# Fitting an antibody Fv to elongation factor Tu

How can a binder cover exposed hydrophobic side chains without burying their charged neighbors unpaired? This site on elongation factor Tu from Pseudomonadota poses that problem: aromatic rings, valines and methionines lie among lysines and glutamates, mostly on loops and strands.

Target sequence: MEHVLAVFRLAENIPLPKVNGIGSGYFPHHKFDNIPYLVSGKHHYDDDCLHYPGESIMTTITFVSWEFIGHMIKSGDRFEVREMSKIIGYGTVINVLNEGR

Starting heavy and light variable domains: VH: QVQLQQSGPRLVRPSQTLSLTCAISGDSVSSTGVFWSWIRQSPSRGLEWLGRTLYIGRWDNDYAVSVKSRITVNPDTSRNQFTLQLNSVTPEDTALYYCARETSPKGEDAYFYFDYWGQGTLVTVSS VL: QSALTQPASVSGSPGQSITISCTGTSSDVWDGNAVNWYQQHPDKAPKVLLYEVSKRPSGVSSRFSGSKSGNTASLTISGLQAEDQADYHCSSYYNDRGWVFGGGTKLTVL

The two are predicted to dock like this:
Amino acid sequence: MEHVLAVFRLAENIPLPKVNGIGSGYFPHHKFDNIPYLVSGKHHYDDDCLHYPGESIMTTITFVSWEFIGHMIKSGDRFEVREMSKIIGYGTVINVLNEGR
Amino acid sequence: QVQLQQSGPRLVRPSQTLSLTCAISGDSVSSTGVFWSWIRQSPSRGLEWLGRTLYIGRWDNDYAVSVKSRITVNPDTSRNQFTLQLNSVTPEDTALYYCARETSPKGEDAYFYFDYWGQGTLVTVSS
Amino acid sequence: QSALTQPASVSGSPGQSITISCTGTSSDVWDGNAVNWYQQHPDKAPKVLLYEVSKRPSGVSSRFSGSKSGNTASLTISGLQAEDQADYHCSSYYNDRGWVFGGGTKLTVL
């Protein structure tokens, strides 16, 4: 059961970009402006392909702590995708998919 | 408060399935925001994370690449426990097996650690 | 090979301070901002000492401190006590492979 549909862009103009690509199952951290900490979420892409720096990707995300943070996320929210403190991409929430939990 | 109690056989023959159980008290296996992991330890490999399960409106699993083809971690909400199943074992699977709860402090949902561990089960794989 | 390298052993006398290092081996996949440390006495399960490099869970002595510089995290134990004699493991989460533990460091207190 996915929580969020987003558009995610994998950064290319950073030190050590993800040149080996990422696929579904990628499990990074996310930073939302109104949440004072990073939150972990697993990505699912509509295809079975790897995605590379510079691509914009339709992404569904399932958050570990959705029960605690889901009410703070809404359509249009922007977020950073991080590996710990390193920003590796950016996203924008299109839809919140599981509002009735 | 939280306690993890392991059970299961200590001797398994090669090619058979290793099965271990971790019973939880003081928490629920379906609690959100926590993972339930299996970790093993041997003199040659040290501590080795095997896999985990979590509940996020559905059950989700992550497995270490080294065992992914042979491992299953199964939650059981009615007994409040989770199990390790490792198929097709060889003597290289001889190890001390731990279950552990993987959690984060309040308000730090990205930085997880193993806060409670089971007592350990030494499993020998031998003819 | 483990992505996290620790010295096999260290030793110290009561009252001294010692430092145990944990060095990542791949910067492409190294998530080096979040390193955990576990203490393990003989025949016991590991116990968390530090998470997120330097943060102590409730009940862990302030004699245990942590730091990170570049690709190396360090656990420092000040005012060594006999009960600090144990194995120490660092750990970090790799987004492409899950949890990885260092090889462990045996601390001997004279």
């Amino acid at each position: 059961m996915e929580h969020v549909l987003a558009v995610f862009r994998l950064a290319e103009n950073i030190p050590l970009p993800k040149v080996n690509g990422i696929g579904s199952g990628y499990f990074p951290h996310h930073k939302f402006d109104n949440i004072p900490y990073l939150v972990s979420g697993k990505h699912h892409y509509d295809d079975d392909c790897l995605h590379y720096p510079g691509e914009s990707i339709m992404t569904t995300i399932t958050f570990v702590s959705w029960e605690f943070i889901g009410h703070m996320i809404k359509s249009g929210d922007r977020f950073e995708v991080r590996e710990m403190s390193k920003i590796i991409g950016y996203g924008t929430v299109i839809n919140v998919l599981n509002e009735g939990r | 408060q939280v306690q993890l109690q392991q059970s299961g056989p200590r001797l398994v023959r090669p090619s058979q399935t290793l099965s271990l159980t971790c019973a939880i008290s003081g928490d629920s296996v379906s609690s959100t925001g926590v993972f339930w992991s299996w970790i093993r330890q041997s003199p040659s490999r040290g501590l080795e994370w095997l896999g985990r399960t979590l509940y996020i409106g559905r059950w989700d699993n992550d497995y270490a690449v080294s065992v992914k083809s042979r491992i299953t971690v199964n939650p059981d909400t009615s007994r409040n426990q989770f199990t390790l199943q490792l198929n097709s074992v060889t003597p290289e699977d001889t190890a001390l097996y731990y279950c552990a709860r993987e959690t984060s402090p309040k308000g730090e949902d990205a930085y997880f650690y193993f806060d409670y561990w089971g007592q350990g089960t030494l499993v020998t794989v031998s003819s | 090979q483990s992505a996290l390298t620790q010295p096999a052993s260290v030793s110290g006398s009561p009252g001294q301070s010692i430092t145990i290092s944990c060095t990542g081996t791949s910067s492409d996949v190294w998530d080096g901002n979040a390193v955990n440390w576990y203490q393990q006495h003989p025949d016991k399960a590991p116990k968390v000492l530090l998470y997120e490099v330097s943060k102590r869970p409730s009940g862990v002595s302030s004699r245990f401190s942590g730091s990170k510089s570049g690709n190396t995290a360090s656990l420092t134990i000040s005012g060594l006590q006999a009960e600090d004699q144990a194995d120490y493991h660092c750990s970090s989460y790799y987004n492409d492979r899950g949890w990885v533990f260092g090889g462990g460091t045996k601390l001997t207190v004279l």

Numbering runs sequentially along each chain, not by an antibody scheme. All complexes here are modeled, and the binding outcomes are predictions drawn from them, not measurements.

Each mutant is made from, and compared with, the working design, meaning the best so far. Initially this is the starting Fv, which has no reliable placement on the target.

## 1. Heavy T32S and V34I

These CDR-H1 substitutions remove one carbon and add another, at positions whose contacts are unknown. Should we worry that they might wreck binding?

Prediction: No, they seem to leave binding alone. The placement remains uncertain, and the working design stays.

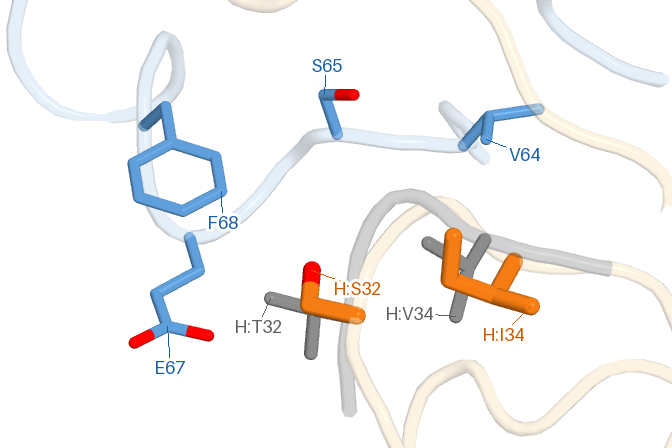
Heavy T32S and V34I, with old side chains in gray, new ones in orange, and target V64, S65, E67 and F68 in blue. In every panel, a dashed line is a polar contact in that particular model; a bond that most other predictions lack is treated as absent in the text.

## 2. Light S27F

A CDR-L1 serine with no assignable partner becomes a large aromatic residue. Is this an upgrade?

Prediction: No, it is modeled as more of a sidegrade. The Fv still finds no definite position, and the serine stays.

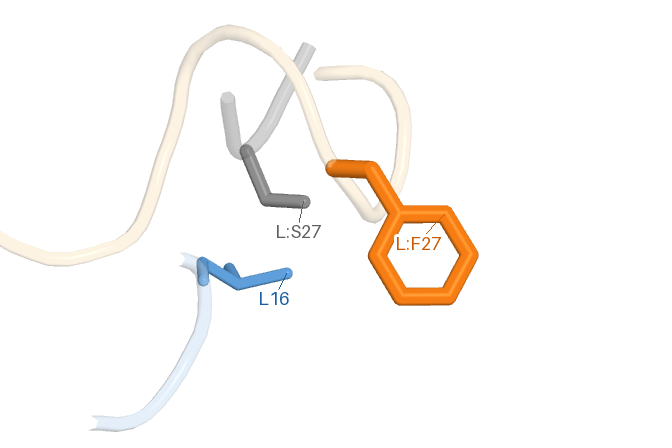
Light S27F beside target L16.

## 3. Heavy T103G

This CDR-H3 threonine, also without known contacts, loses its side chain. What happens to binding?

Prediction: Nothing really; computed binding is roughly unchanged. There is no dependable interface to interpret, and the substitution is dropped.

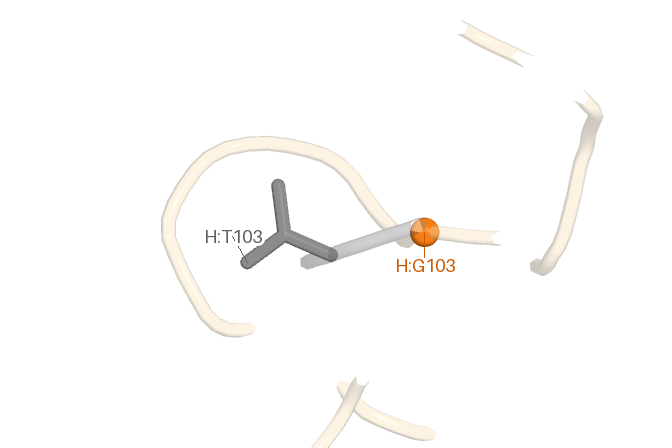
Heavy T103G, with no target residue near enough to draw.

## 4. Heavy N61D and light D31S

Suppose CDR-H2 gains a negative charge while CDR-L1 loses one, both at positions with undetermined partners. Would the Fv become a poorer binder?

Prediction: Yes, a poorer one is expected. Neither complex is certain enough to show why, or which substitution matters. Both are discarded.

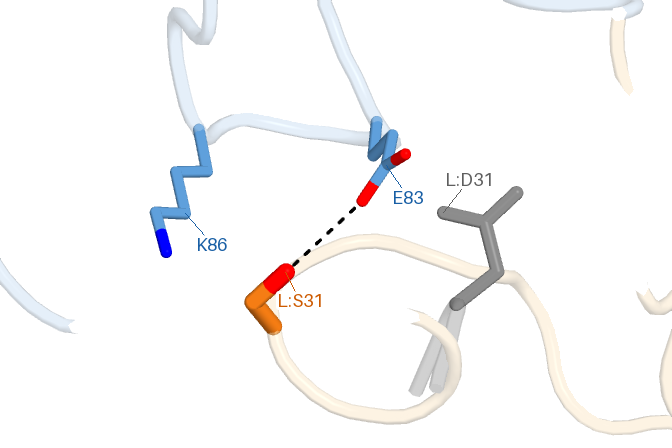
Light D31S near target E83 and K86, with the old binder laid onto the new pose.

## 5. Heavy D109P

Proline replaces a CDR-H3 aspartate whose contacts are unresolved. Is there reason to fear for binding?

Prediction: Yes, binding is predicted to worsen. No contacts can be trusted here, but proline restricts the backbone and removes its NH donor, either of which might hurt. The aspartate stays.

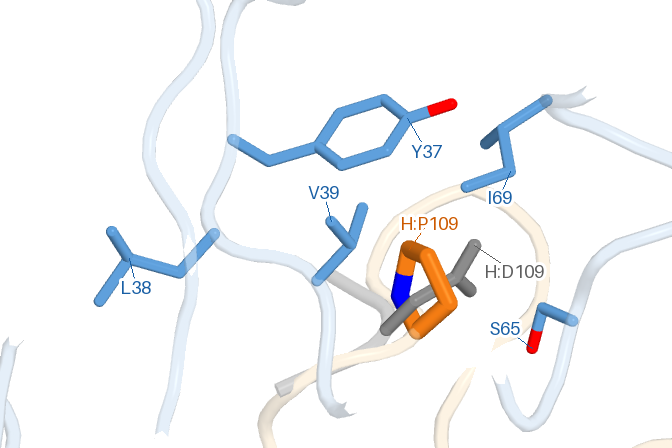
Heavy D109P with target Y37, L38, V39, S65 and I69.

## 6. Light N33D and D96G

CDR-L1 gains a carboxylate, and CDR-L3 trades one for glycine. Neither original residue has an established partner. Is the pair an upgrade?

Prediction: Yes, a predicted upgrade, and the Fv now takes a credible position. Light D33 rests against target M84 and hydrogen bonds to target S85, while light G96 makes no lasting contact.

Aspartate may anchor this target loop as a hydrogen-bond acceptor, or glycine may relax CDR-L3; their effects cannot be separated. Both enter the working design.

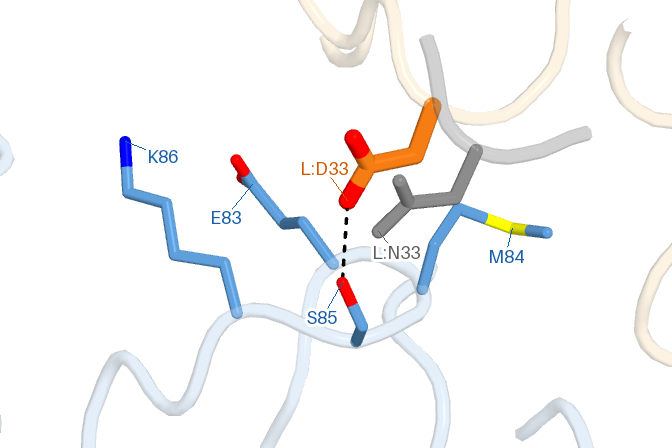
Light N33D with target E83, M84, S85 and K86.

## 7. Light S27T and D33F

In CDR-L1, light S27 grazes target L16, and light D33 engages target M84 and S85. What happens to binding with threonine and phenylalanine in their places?

Prediction: Modeled binding gets far weaker, and the placement becomes unreliable again. Phenylalanine is the likelier cause, since its bulky ring cannot replace the hydrogen bond and light position 27 tolerates a larger change in mutant 2. That remains an inference, and neither substitution is kept.

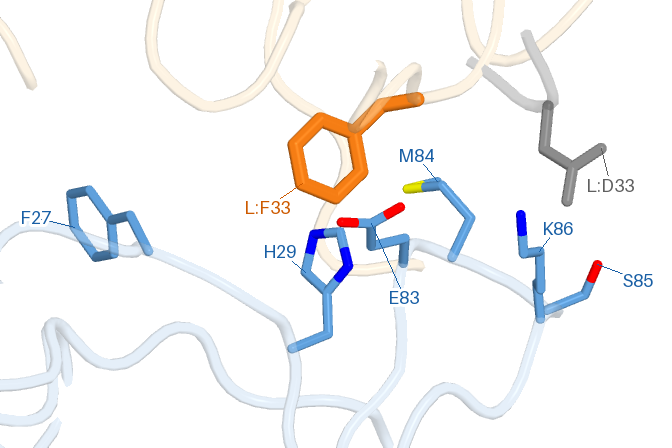
Light D33F, laid onto the earlier design's pose, with target F27, H29 and E83 through K86.

## 8. Heavy R52K and light D28G

Heavy R52 in CDR-H2 just reaches target F27, while light D28 in CDR-L1 hydrogen bonds to target N20. Suppose they become lysine and glycine. Would this be a poorer binder?

Prediction: Yes, a far poorer one in the model, with no settled placement. Lysine preserves the positive charge, whereas glycine deletes an acceptor and loosens the loop. Suspicion therefore falls on light D28G, without proof. The working design is unchanged.

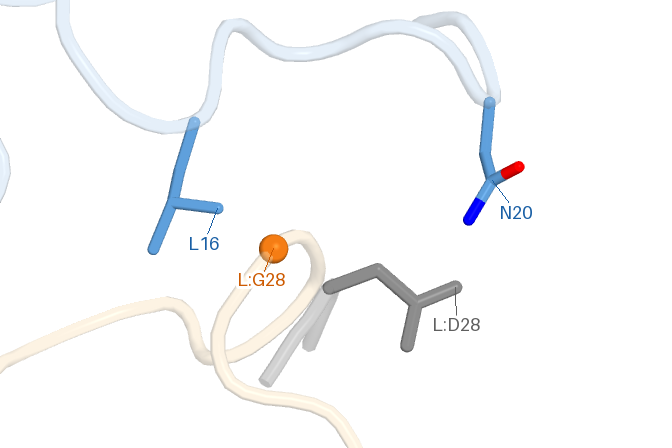
Light D28G with target L16 and N20.

## 9. Light A34G and Y93E

Light A34 in CDR-L1 lies against target M84, and light Y93 in CDR-L3 brushes target F27. Should we worry about removing the methyl group and exchanging the ring for an acid?

Prediction: No, the pair is expected to enhance binding greatly. Light G34 only skims target M84, as light E93 does target H29 and M84. Elsewhere, light W30 settles against target H29 and hydrogen bonds to target E83, and the heavy N61 backbone bonds to target K42.

In exchange, light D31 leaves target E83, and hydrogen bonds disappear from heavy T32 to target E67 and from light N95 to the target F27 backbone. The smaller side chains may let neighboring residues seat better, though neither earns the credit alone. Both are carried forward.

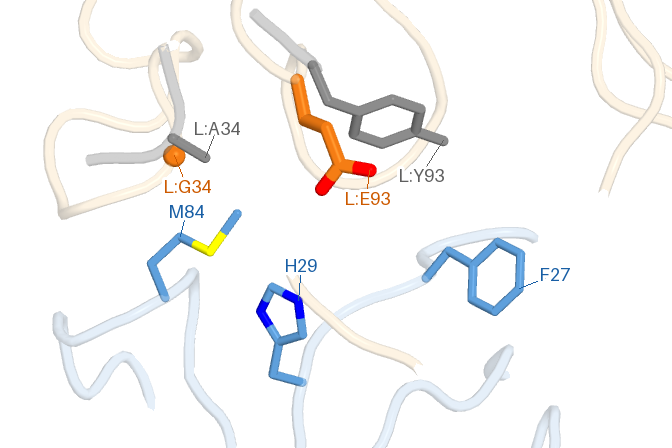
Light A34G and Y93E with target F27, H29 and M84.

## 10. Light W30L and G34F

Light W30 covers target H29, E83 and M84, hydrogen bonding to the glutamate, while light G34 hardly reaches the methionine. Is relocating the aromatic ring within CDR-L1 an upgrade?

Prediction: No, a computed downgrade. Light F34 takes over that patch, and light L30 has no persistent contact. Light D31 gains a salt bridge to target K86, but heavy D109 loses a hydrogen bond to the target S65 backbone.

Covering this partly polar patch may not suffice, since phenylalanine lacks tryptophan's ring NH. Neither substitution is retained.

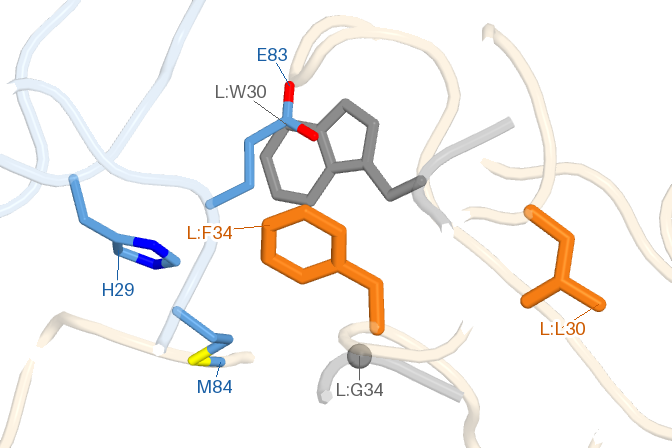
Light W30L and G34F with target H29, E83 and M84, the old binder laid onto the new pose.

## 11. Light G98Y

This CDR-L3 glycine has no regular contact with the target. What happens to binding if it becomes tyrosine?

Prediction: It improves in the model, although tyrosine makes no regular contact either. Light N95 gains a backbone-to-backbone hydrogen bond with target F27, and light R97 bonds to the target G25 backbone. That arginine also approaches the like-charged target K42, which loses its bond to heavy N61.

The effect appears indirect: replacing flexible glycine may steady CDR-L3 in a shape that matches the target backbone. Light Y98 joins the working design.

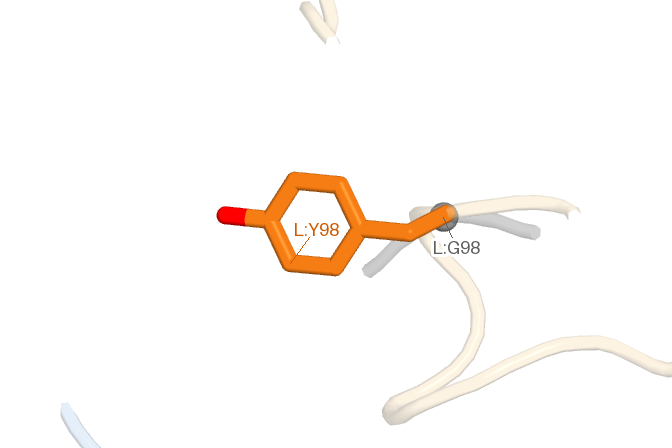
Light G98Y, with no target residue near enough to draw.

## 12. Heavy D60W and A110L

Heavy D60 in CDR-H2 forms a salt bridge with target K42, and heavy A110 in CDR-H3 sits against target H29. Suppose both become larger and more hydrophobic. Would the Fv be a poorer binder?

Prediction: Yes, it is predicted to be much poorer. Heavy W60 meets target G25 and K42 without the salt bridge, and heavy L110 touches target H29 and L38. The Fv shifts, gaining contacts with target M1, F27 and S85. Meanwhile, heavy R58 loses its hydrogen bond to target T62, and light N95 loses its contact with target Y26 and its backbone bond with target F27.

Lost charge pairing, crowding or both could be responsible. The pair is rejected.

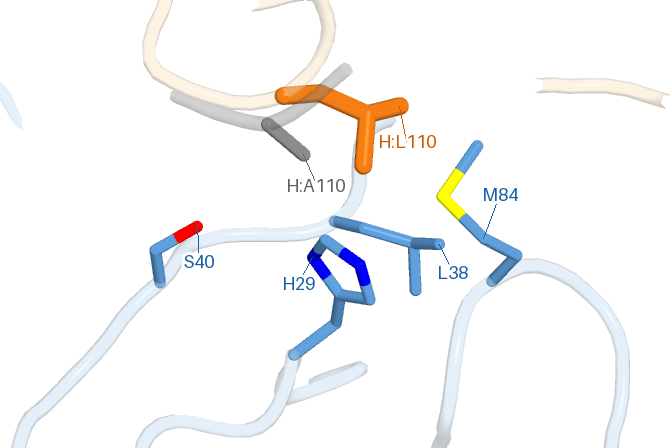
Heavy A110L with target H29, L38, S40 and M84.

## 13. Heavy T32S

In the working design, this CDR-H1 threonine lies against target S65 and E67 and again hydrogen bonds to the latter. Should losing its methyl group worry us?

Prediction: No, modeled binding seems undisturbed. Heavy S32 only brushes target V64, S65 and E67, but the heavy N61 backbone regains target K42, and light R97 meets target Y26. These gains may offset the loss. Threonine stays.

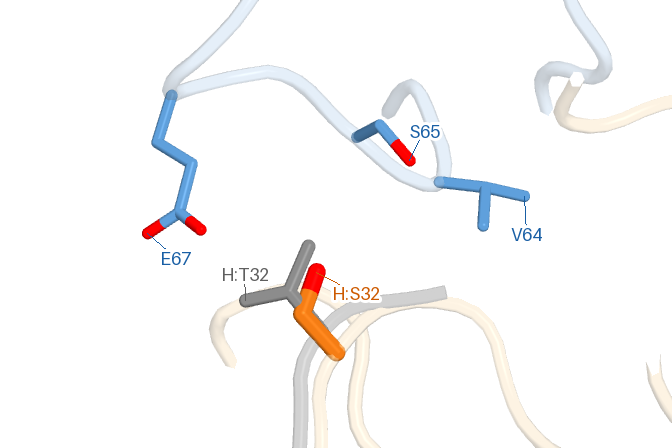
Heavy T32S with target V64, S65 and E67.

## 14. Light S27G

This CDR-L1 serine now rests on target L16. Is removing its side chain an upgrade?

Prediction: No, a predicted sidegrade. Glycine gives up the contact, which suggests that it contributes little. The working design keeps serine.

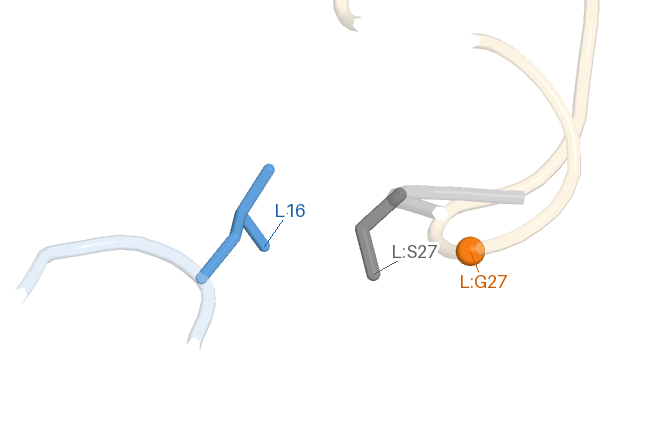
Light S27G beside target L16.

## 15. Heavy G57F and D109F

Heavy G57 in CDR-H2 grazes target M1. Heavy D109 in CDR-H3 touches target V39 and V64, hydrogen bonds to target S65, and bonds through its backbone to target S40. What happens to binding with phenylalanine at both positions?

Prediction: Very little; it is computed to be about the same. Heavy F57 leans on target M1, while heavy F109 contacts target V64, S65 and F68 and keeps a backbone bond to target S40. Heavy R58 trades its bond to target T62 for a salt bridge with target E2, and heavy A110 trades packing for a backbone bond at target H29.

New nonpolar contact may balance the lost hydrogen bonds. Neither substitution is adopted.

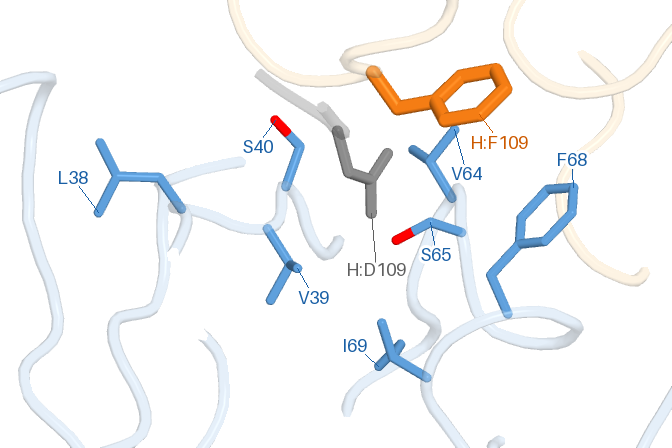
Heavy D109F with target L38, V39, S40, V64, S65, F68 and I69.

## What the target wants

The best design is mutant 11, predicted to bind far better than the start. It carries light N33D, A34G, Y93E, D96G and G98Y.

Final sequences: VH: QVQLQQSGPRLVRPSQTLSLTCAISGDSVSSTGVFWSWIRQSPSRGLEWLGRTLYIGRWDNDYAVSVKSRITVNPDTSRNQFTLQLNSVTPEDTALYYCARETSPKGEDAYFYFDYWGQGTLVTVSS VL: QSALTQPASVSGSPGQSITISCTGTSSDVWDGDGVNWYQQHPDKAPKVLLYEVSKRPSGVSSRFSGSKSGNTASLTISGLQAEDQADYHCSSEYNGRYWVFGGGTKLTVL

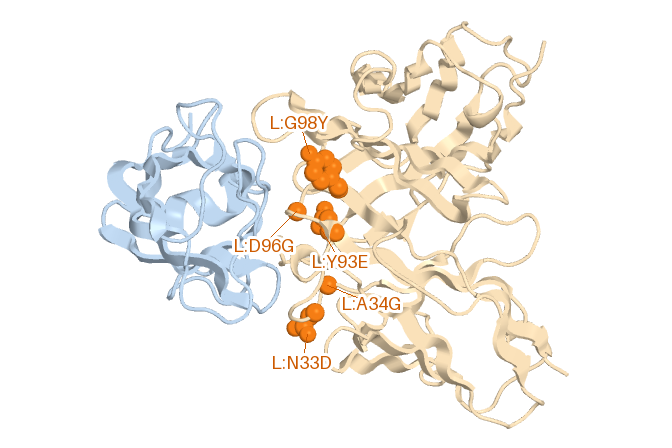
The final complex, with the target pale blue, the binder pale orange and side chains that differ from the start as orange spheres.

The predictions favor acids facing the target's lysines: heavy D60 and framework D62 at target K42, and light D28 at target K18. Hydrophobic side chains cover the nonpolar patches, with heavy F35 and I56 on target V64, heavy L54 on target F27, and heavy Y111 on target L38 and M84. Hydrogen bonds join heavy R58 to target T62, heavy D109 to target S40 and S65, and light N95 and R97 to the backbone of target F27 and G25. Many of these positions are never varied, so their individual worth is uncertain.

Behind those contacts, the favored light chain pairs D33 with G96 and G34 with E93, and has tyrosine at 98, probably in part to shape its loops. Light 27 and heavy 32 tolerate some change.

The predictions argue against proline at heavy 109. On the less certain evidence of paired substitutions, they also disfavor bulk at light 33 and 34 or heavy 60 and 110, and the loss of light D28 or W30.